The target is the PqqD family peptide modification chaperone from Paenibacillus macerans.

Target sequence: MSNICKKIKSPCHKVQDDLYLVLSPVGNMVALNESLYFIWDNCNGRKSSHDMAVKLYDLCTNKHEININQMESDIDDAIVSLLEDQLIVRV

Starting binder: NLDYKEIYRRGRKYYRELGGVDEVLFNRVVDAVIFEVGASVSQETLIAIIFAVLKVVVEFLKEEANN

Predicted structure:
Amino acid sequence: MSNICKKIKSPCHKVQDDLYLVLSPVGNMVALNESLYFIWDNCNGRKSSHDMAVKLYDLCTNKHEININQMESDIDDAIVSLLEDQLIVRV
Amino acid sequence: NLDYKEIYRRGRKYYRELGGVDEVLFNRVVDAVIFEVGASVSQETLIAIIFAVLKVVVEFLKEEANN
Repeated sequence: MSNICKKIKSPCHKVQDDLYLVLSPVGNMVALNESLYFIWDNCNGRKSSHDMAVKLYDLCTNKHEININQMESDIDDAIVSLLEDQLIVRV
Repeated sequence: NLDYKEIYRRGRKYYRELGGVDEVLFNRVVDAVIFEVGASVSQETLIAIIFAVLKVVVEFLKEEANN
């Protein structure tokens, strides 16, 4: 199942901790938390949800028992949200 | 207590100085910043954030127009 997406080039500014404002291509201001921003910024047209889950896992300093399948599922949910906000497109 | 008239006046002056012409877009940016952070910061901090977001938006649009 391909869930490979590419972010749409959009103005983005971090306005507070855990808060980014992005102007979508249709002119809507969208609020992203840190997690959604990370996923949006990593949608480069070449990474699957699994690839992003692996990247997040590798960045964790505490690599205690993390369910990578749950992480991948959470990333899939984020991709749905970003698609609905028109901040990414499926490739 | 936020002085919205002053916030929009200062924001619009800066937006136009940057070369912004889309007033609907200007209002959307200012409205979004006020909605998300207006209750948590002073008016001067809010205006600084508005300026930063307006600058990012206008610079993006100028760069797209140069292509």

Every structure here is a computed model, and every binding outcome is predicted from those models rather than measured.

In trial 1, we make D31N and A32V on the binder's second helix, and the modelled interaction gets weaker. Position 31 makes no lasting contact as either aspartate or asparagine. Ala32 rests against the target's Met29, and the larger valine also reaches its Leu21, but binder Ser40 loses a hydrogen bond to target Gln16. A branched side chain may crowd this spot. The starting design remains our template, the best design so far.

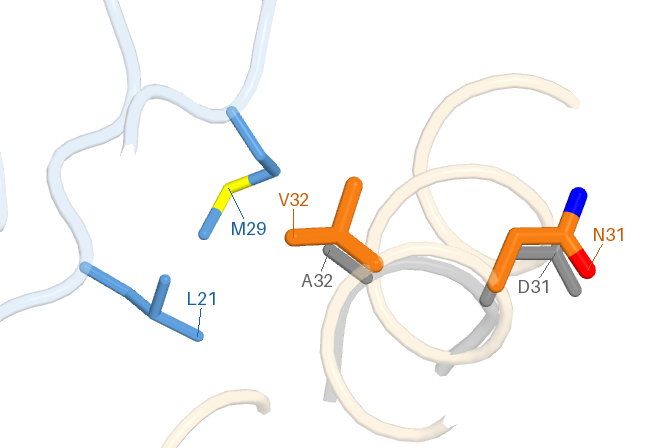
A32V and D31N, with old side chains in gray, new ones in orange, and target Leu21 and Met29 in blue. Here and below, any dashes link polar atoms that lie close in one sampled model; a bond that most other predictions lack is treated as absent in the text.

Trial 2 puts R28Y and V29L on the same helix, a pair expected to hurt. Arg28 donates a hydrogen bond to the target's backbone at Gly27, whereas tyrosine bonds at Met29. Leu29 reaches target Leu23, but binder Leu25 lets go of it, and binder Val37 and Ser40 both leave target Gln16. The gains apparently fail to cover the losses, so we keep the template.

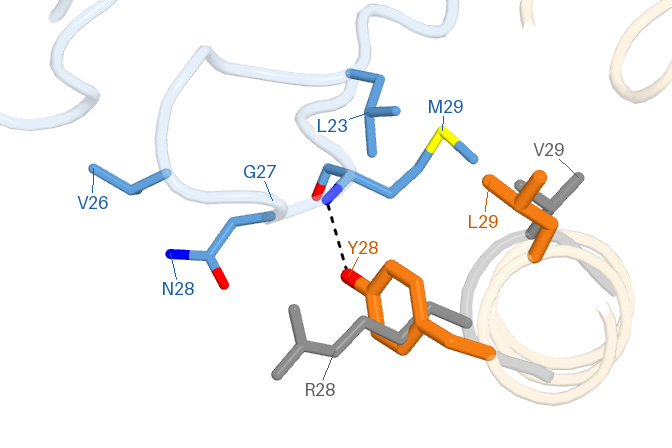
R28Y and V29L beside target Leu23, Gly27 and Met29.

Trial 3 moves to the third helix with V53T and V57I, together predicted to be harmless but no real help. Val53 lies against target His13, which the more polar threonine only grazes. Ile57 keeps valine's contacts with target Pro11 and Leu23 and adds Met29. A gain at one position may offset a loss at the other, and neither mutation is kept.

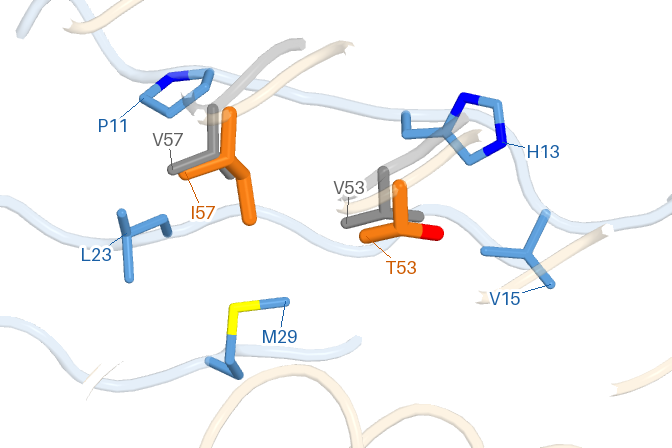
V53T and V57I with target Pro11, His13, Leu23 and Met29.

In trial 4, I49L and V56T, also on the third helix, are predicted to stabilize the complex. Leu49 sits against target Val15, just as isoleucine does. Val56 touches target Pro11 and His13, and threonine, similar in size but carrying a hydroxyl, adds a hydrogen bond to that histidine. This bond is a plausible explanation, although the mutations are not tested separately. Both enter the template.

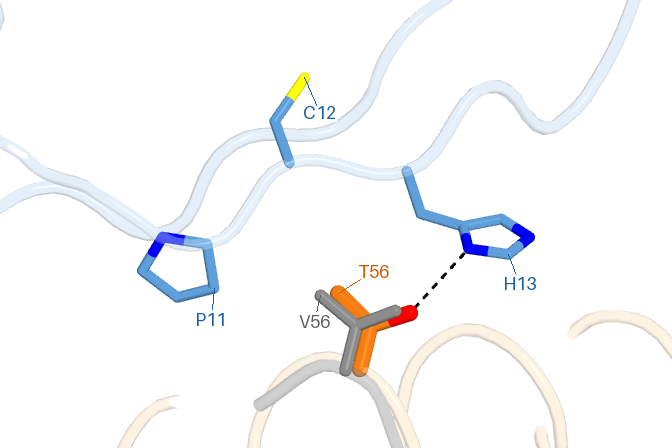
V56T beside target Pro11, Cys12 and His13.

Trial 5 combines V57I with F60E, and the modelled interaction weakens. Further along the third helix, Phe60 covers the target's Lys9, Ser10 and Pro11, while glutamate touches only the proline. Ile57 gains target Met29 but gives up Pro11, and the binder's Val37 and Ser40 lose target Gln16. A broad aromatic ring probably suits this proline-containing loop better than a carboxylate. We discard the pair.

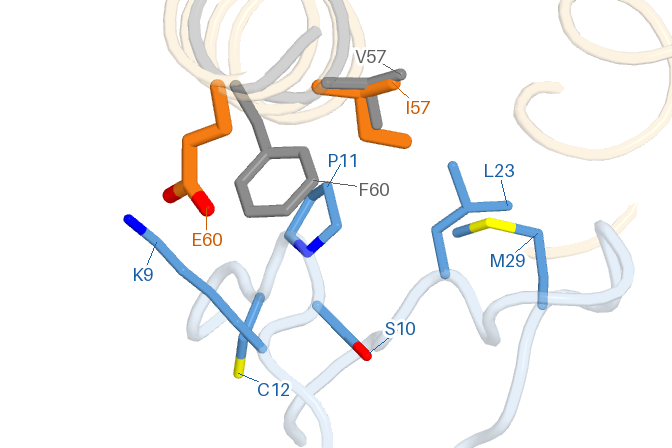
F60E and V57I with target Lys9 through Cys12, Leu23 and Met29.

For trial 6 we try V53S and F60I, which are predicted to be very harmful. The binder can no longer be placed reliably, so we have no new contacts to read. Both side chains shrink, which plausibly removes support from target His13 and the neighboring loop at once. The template stands.

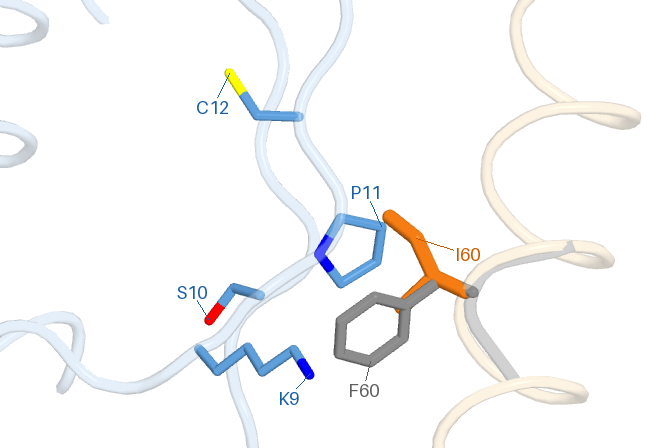
F60I, laid onto the earlier design's pose, beside target Lys9 through Cys12.

Trial 7, V29I with V53F, is expected to hurt badly. Position 29 only brushes target Met29 with either side chain. Phe53 spreads beyond valine's partner, target His13, to Cys12, Leu21, Val22 and Met29. Meanwhile, binder Thr56 loses His13, hydrogen bond included, and binder Glu64 loses its salt bridge to target Lys9. The bulky ring seems to win its contacts at the expense of these polar pairings. Neither mutation stays.

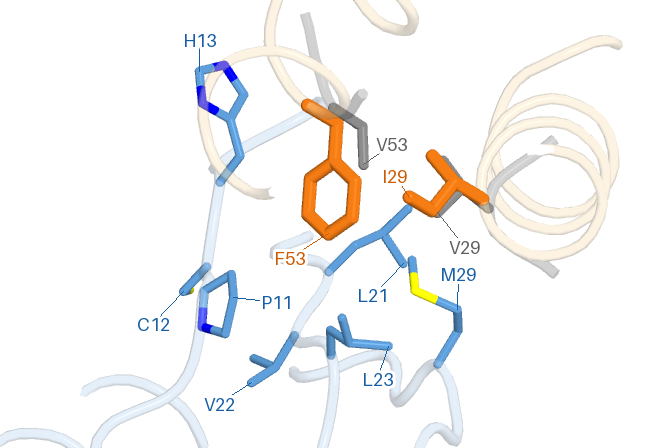
V53F and V29I among target Cys12, His13, Leu21, Val22 and Met29.

With V37A and A52Q in trial 8, the modelled interaction is about unchanged. On the second helix, trimming Val37 to alanine leaves only a glancing touch on target Gln16 and Val15. On the third, Gln52 keeps alanine's contact with target His13 and adds a hydrogen bond to it. The effects may cancel, or both may be small. We stay with the template.

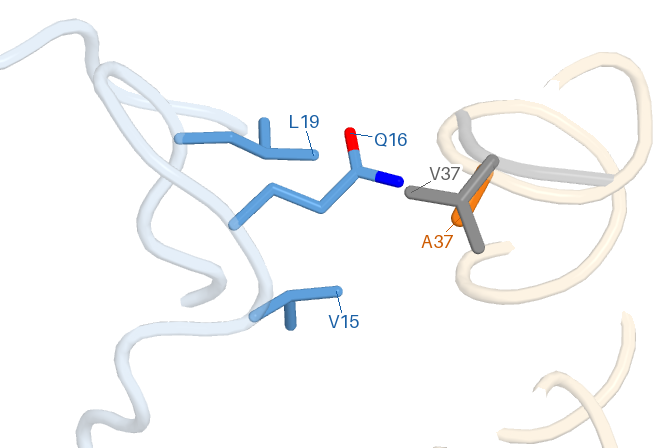
V37A near target Val15, Gln16 and Leu19.

Trial 9 introduces E36L and A48K, and the pair is predicted to be helpful. Glu36, on the second helix, lies against target Leu19 and Ala31, while leucine contacts Leu21 and Ala31. These strand residues are nonpolar, so a hydrocarbon side chain probably suits them better than a charge that prefers water. Position 48, on the third helix, has no consistent partner before or after, though we cannot exclude a contribution from lysine. Both mutations carry forward.

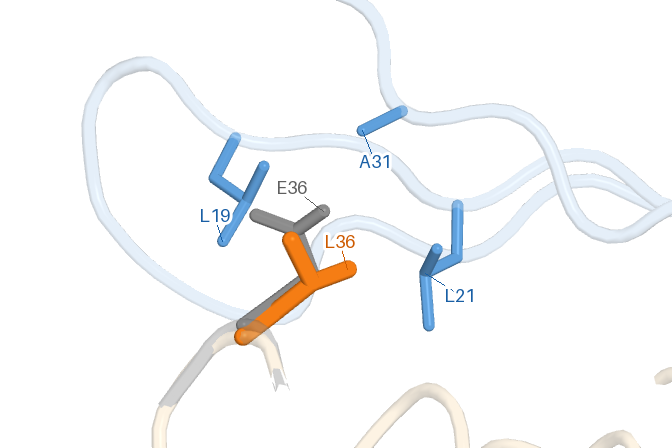
E36L with target Leu19, Leu21 and Ala31.

In trial 10, A32I and E64I are predicted to destabilize the complex greatly. Isoleucine extends position 32 from target Met29 to Leu21 as well, but binder Val29 loses Met29 and binder Leu36 loses target Ala31, perhaps through crowding. Near the end of the third helix, Ile64 cannot replace glutamate's salt bridge to target Lys9 and finds no other partner. We drop both.

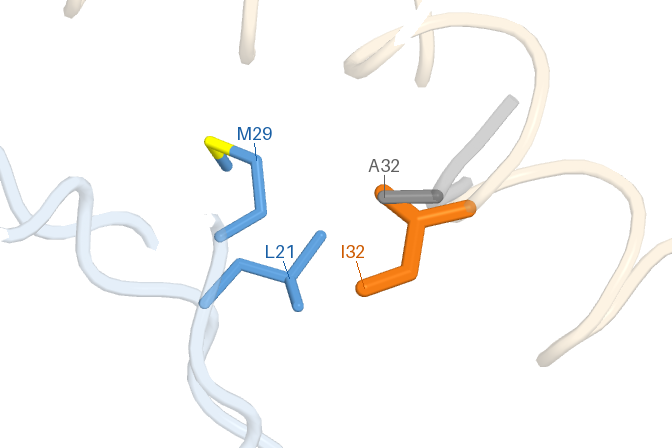
A32I beside target Leu21 and Met29.

Trial 11 tests F60Y and E64R, and the modelled interaction gets much weaker. Tyr60 preserves phenylalanine's loop contacts and even adds a hydrogen bond to the backbone of target Lys9. Arg64, however, loses the salt bridge and puts a positive charge where that lysine's negative partner belongs. Binder Val57 also slips off target Pro11. The charge reversal is a likely culprit, and the template is unchanged.

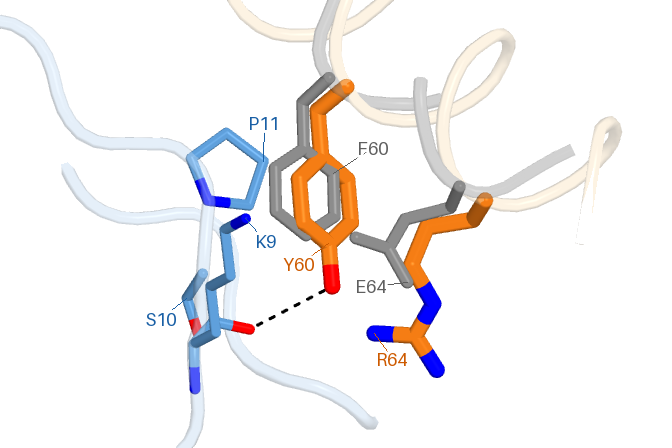
F60Y and E64R beside target Lys9, Ser10 and Pro11.

Trial 12 brings L25W and A52Y, which are expected to hurt severely. In the template, Leu25 on the second helix meets target Leu23, and Ala52 on the third meets target His13. The variant yields no trustworthy arrangement of the two proteins, so we can only guess that one or both large rings fail to fit. We set it aside.

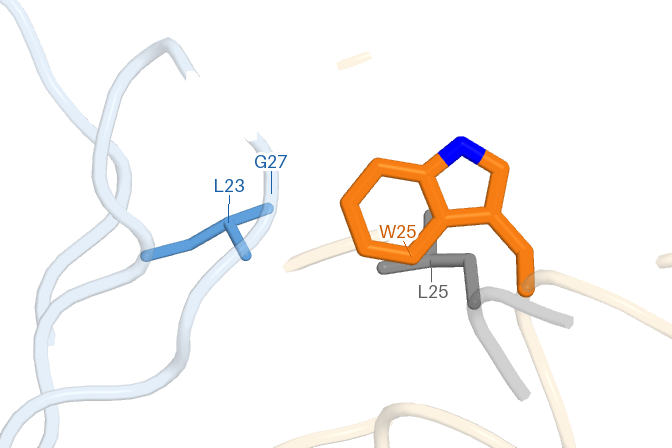
L25W near target Leu23 and Gly27.

In trial 13, F60Y comes with E64D, a combination predicted to be very harmful. Tyrosine again bonds to the target's backbone at Lys9, and binder Val57 again loses target Pro11. Aspartate keeps the negative charge, yet the salt bridge disappears, probably because it is one carbon shorter than glutamate. Reach seems to matter along with charge, though tyrosine may share the blame. Neither is adopted.

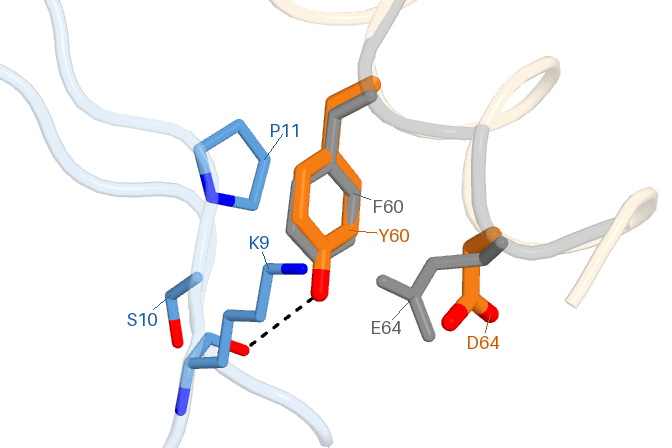
F60Y and E64D beside target Lys9, Ser10 and Pro11.

Trial 14 pairs L49V with E64D, and the modelled interaction weakens sharply. The smaller Val49 still touches target Val15, but Asp64 again misses target Lys9. Binder Thr56 also loses its hydrogen bond, and binder Leu25 and Val37 lose their contacts. Seeing aspartate fare badly with a different companion strengthens the case for Glu64, which the template retains.

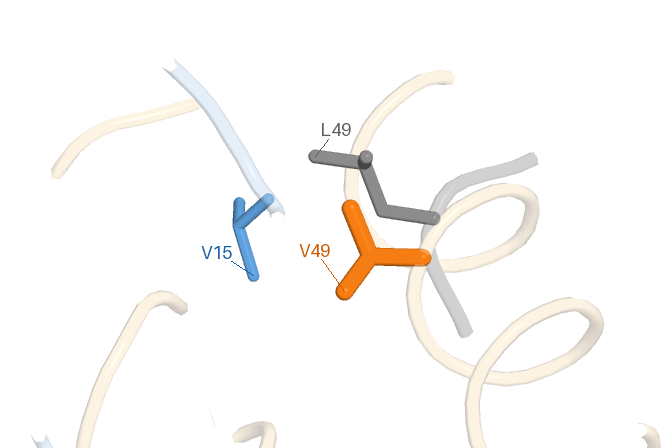
L49V beside target Val15.

In trial 15, T45E and V57I on the third helix are expected to help. Position 45 has no persistent target contact as threonine or glutamate. Ile57 holds on to target Pro11 and Leu23 and, with its extra carbon, also reaches Met29. Fuller nonpolar packing is a plausible reason, but V57I also appears in trials 3 and 5 without a net gain, so its companions or the template seem to matter. Both mutations join the template.

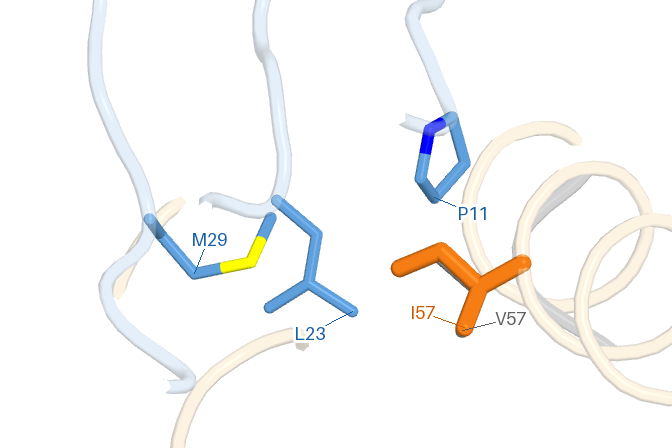
V57I with target Pro11, Leu23 and Met29.

Trial 16 makes R28Y and V41I, which are predicted to destabilize the complex substantially. Tyrosine again trades arginine's backbone hydrogen bond at target Gly27 for one at Met29. Binder Leu25 comes away from target Leu23, and binder Leu36 from target Leu21 and Ala31. In the binder's loop, Ile41 loses valine's faint touch on target Gln16. As in trial 2, tyrosine may unseat the second helix. We keep neither.

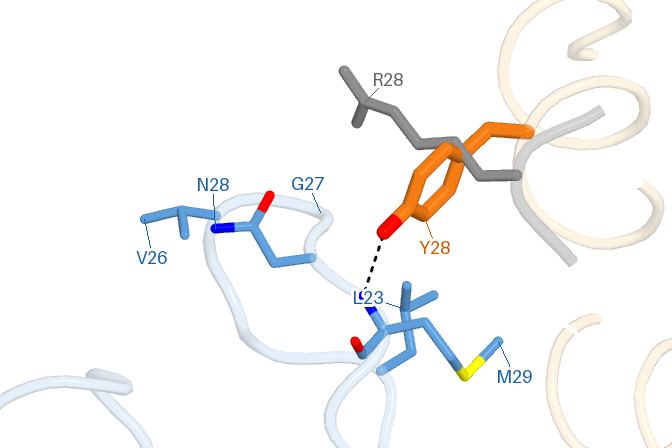
R28Y with target Leu23, Gly27, Asn28 and Met29.

The best design is therefore the one from trial 15, carrying E36L, T45E, A48K, I49L, V56T and V57I. Its interface is confidently modelled, and its predicted interaction is far stronger than the starting binder's.

Final binder: NLDYKEIYRRGRKYYRELGGVDEVLFNRVVDAVIFLVGASVSQEELIKLIFAVLKTIVEFLKEEANN

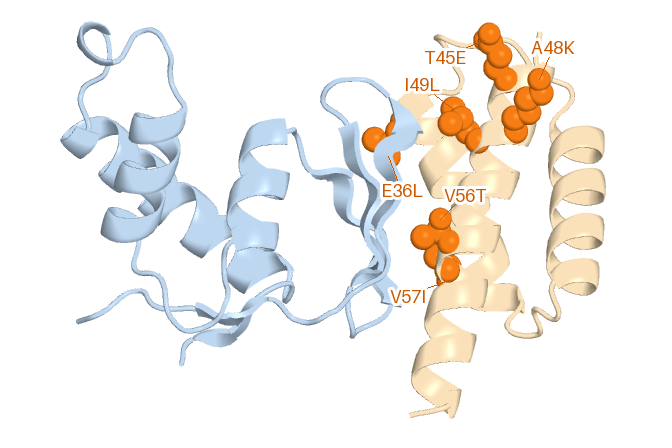
The final complex, with the target in pale blue, the binder in pale orange and the mutated side chains as orange spheres.

So what does this target want? The predictions favor two helices laying nonpolar side chains across its strands. The binder's Leu25, Val29, Ala32, Leu36 and Ile57 cover the target's Leu21, Leu23, Met29 and Ala31. Binder Leu49 meets target Val15, binder Ala52 and Val53 sit against target His13, and the ring of binder Phe60 covers the target's loop from Lys9 to Pro11.

Around that packing, they favor well-placed polar partners: binder Arg28 for the target's Gly27 backbone, Ser40 for its Gln16, Thr56 for its His13, and Glu64, both acidic and long enough, for its Lys9.

Because the mutations come in pairs, the warnings are inferences. The predictions disfavor replacing the binder's Glu64 or Phe60, branching at position 32, and large rings at 28, at 53, or at 25 and 52 together. Above all, they favor modest changes that improve the fit while leaving the existing hydrogen bonds and salt bridge in place.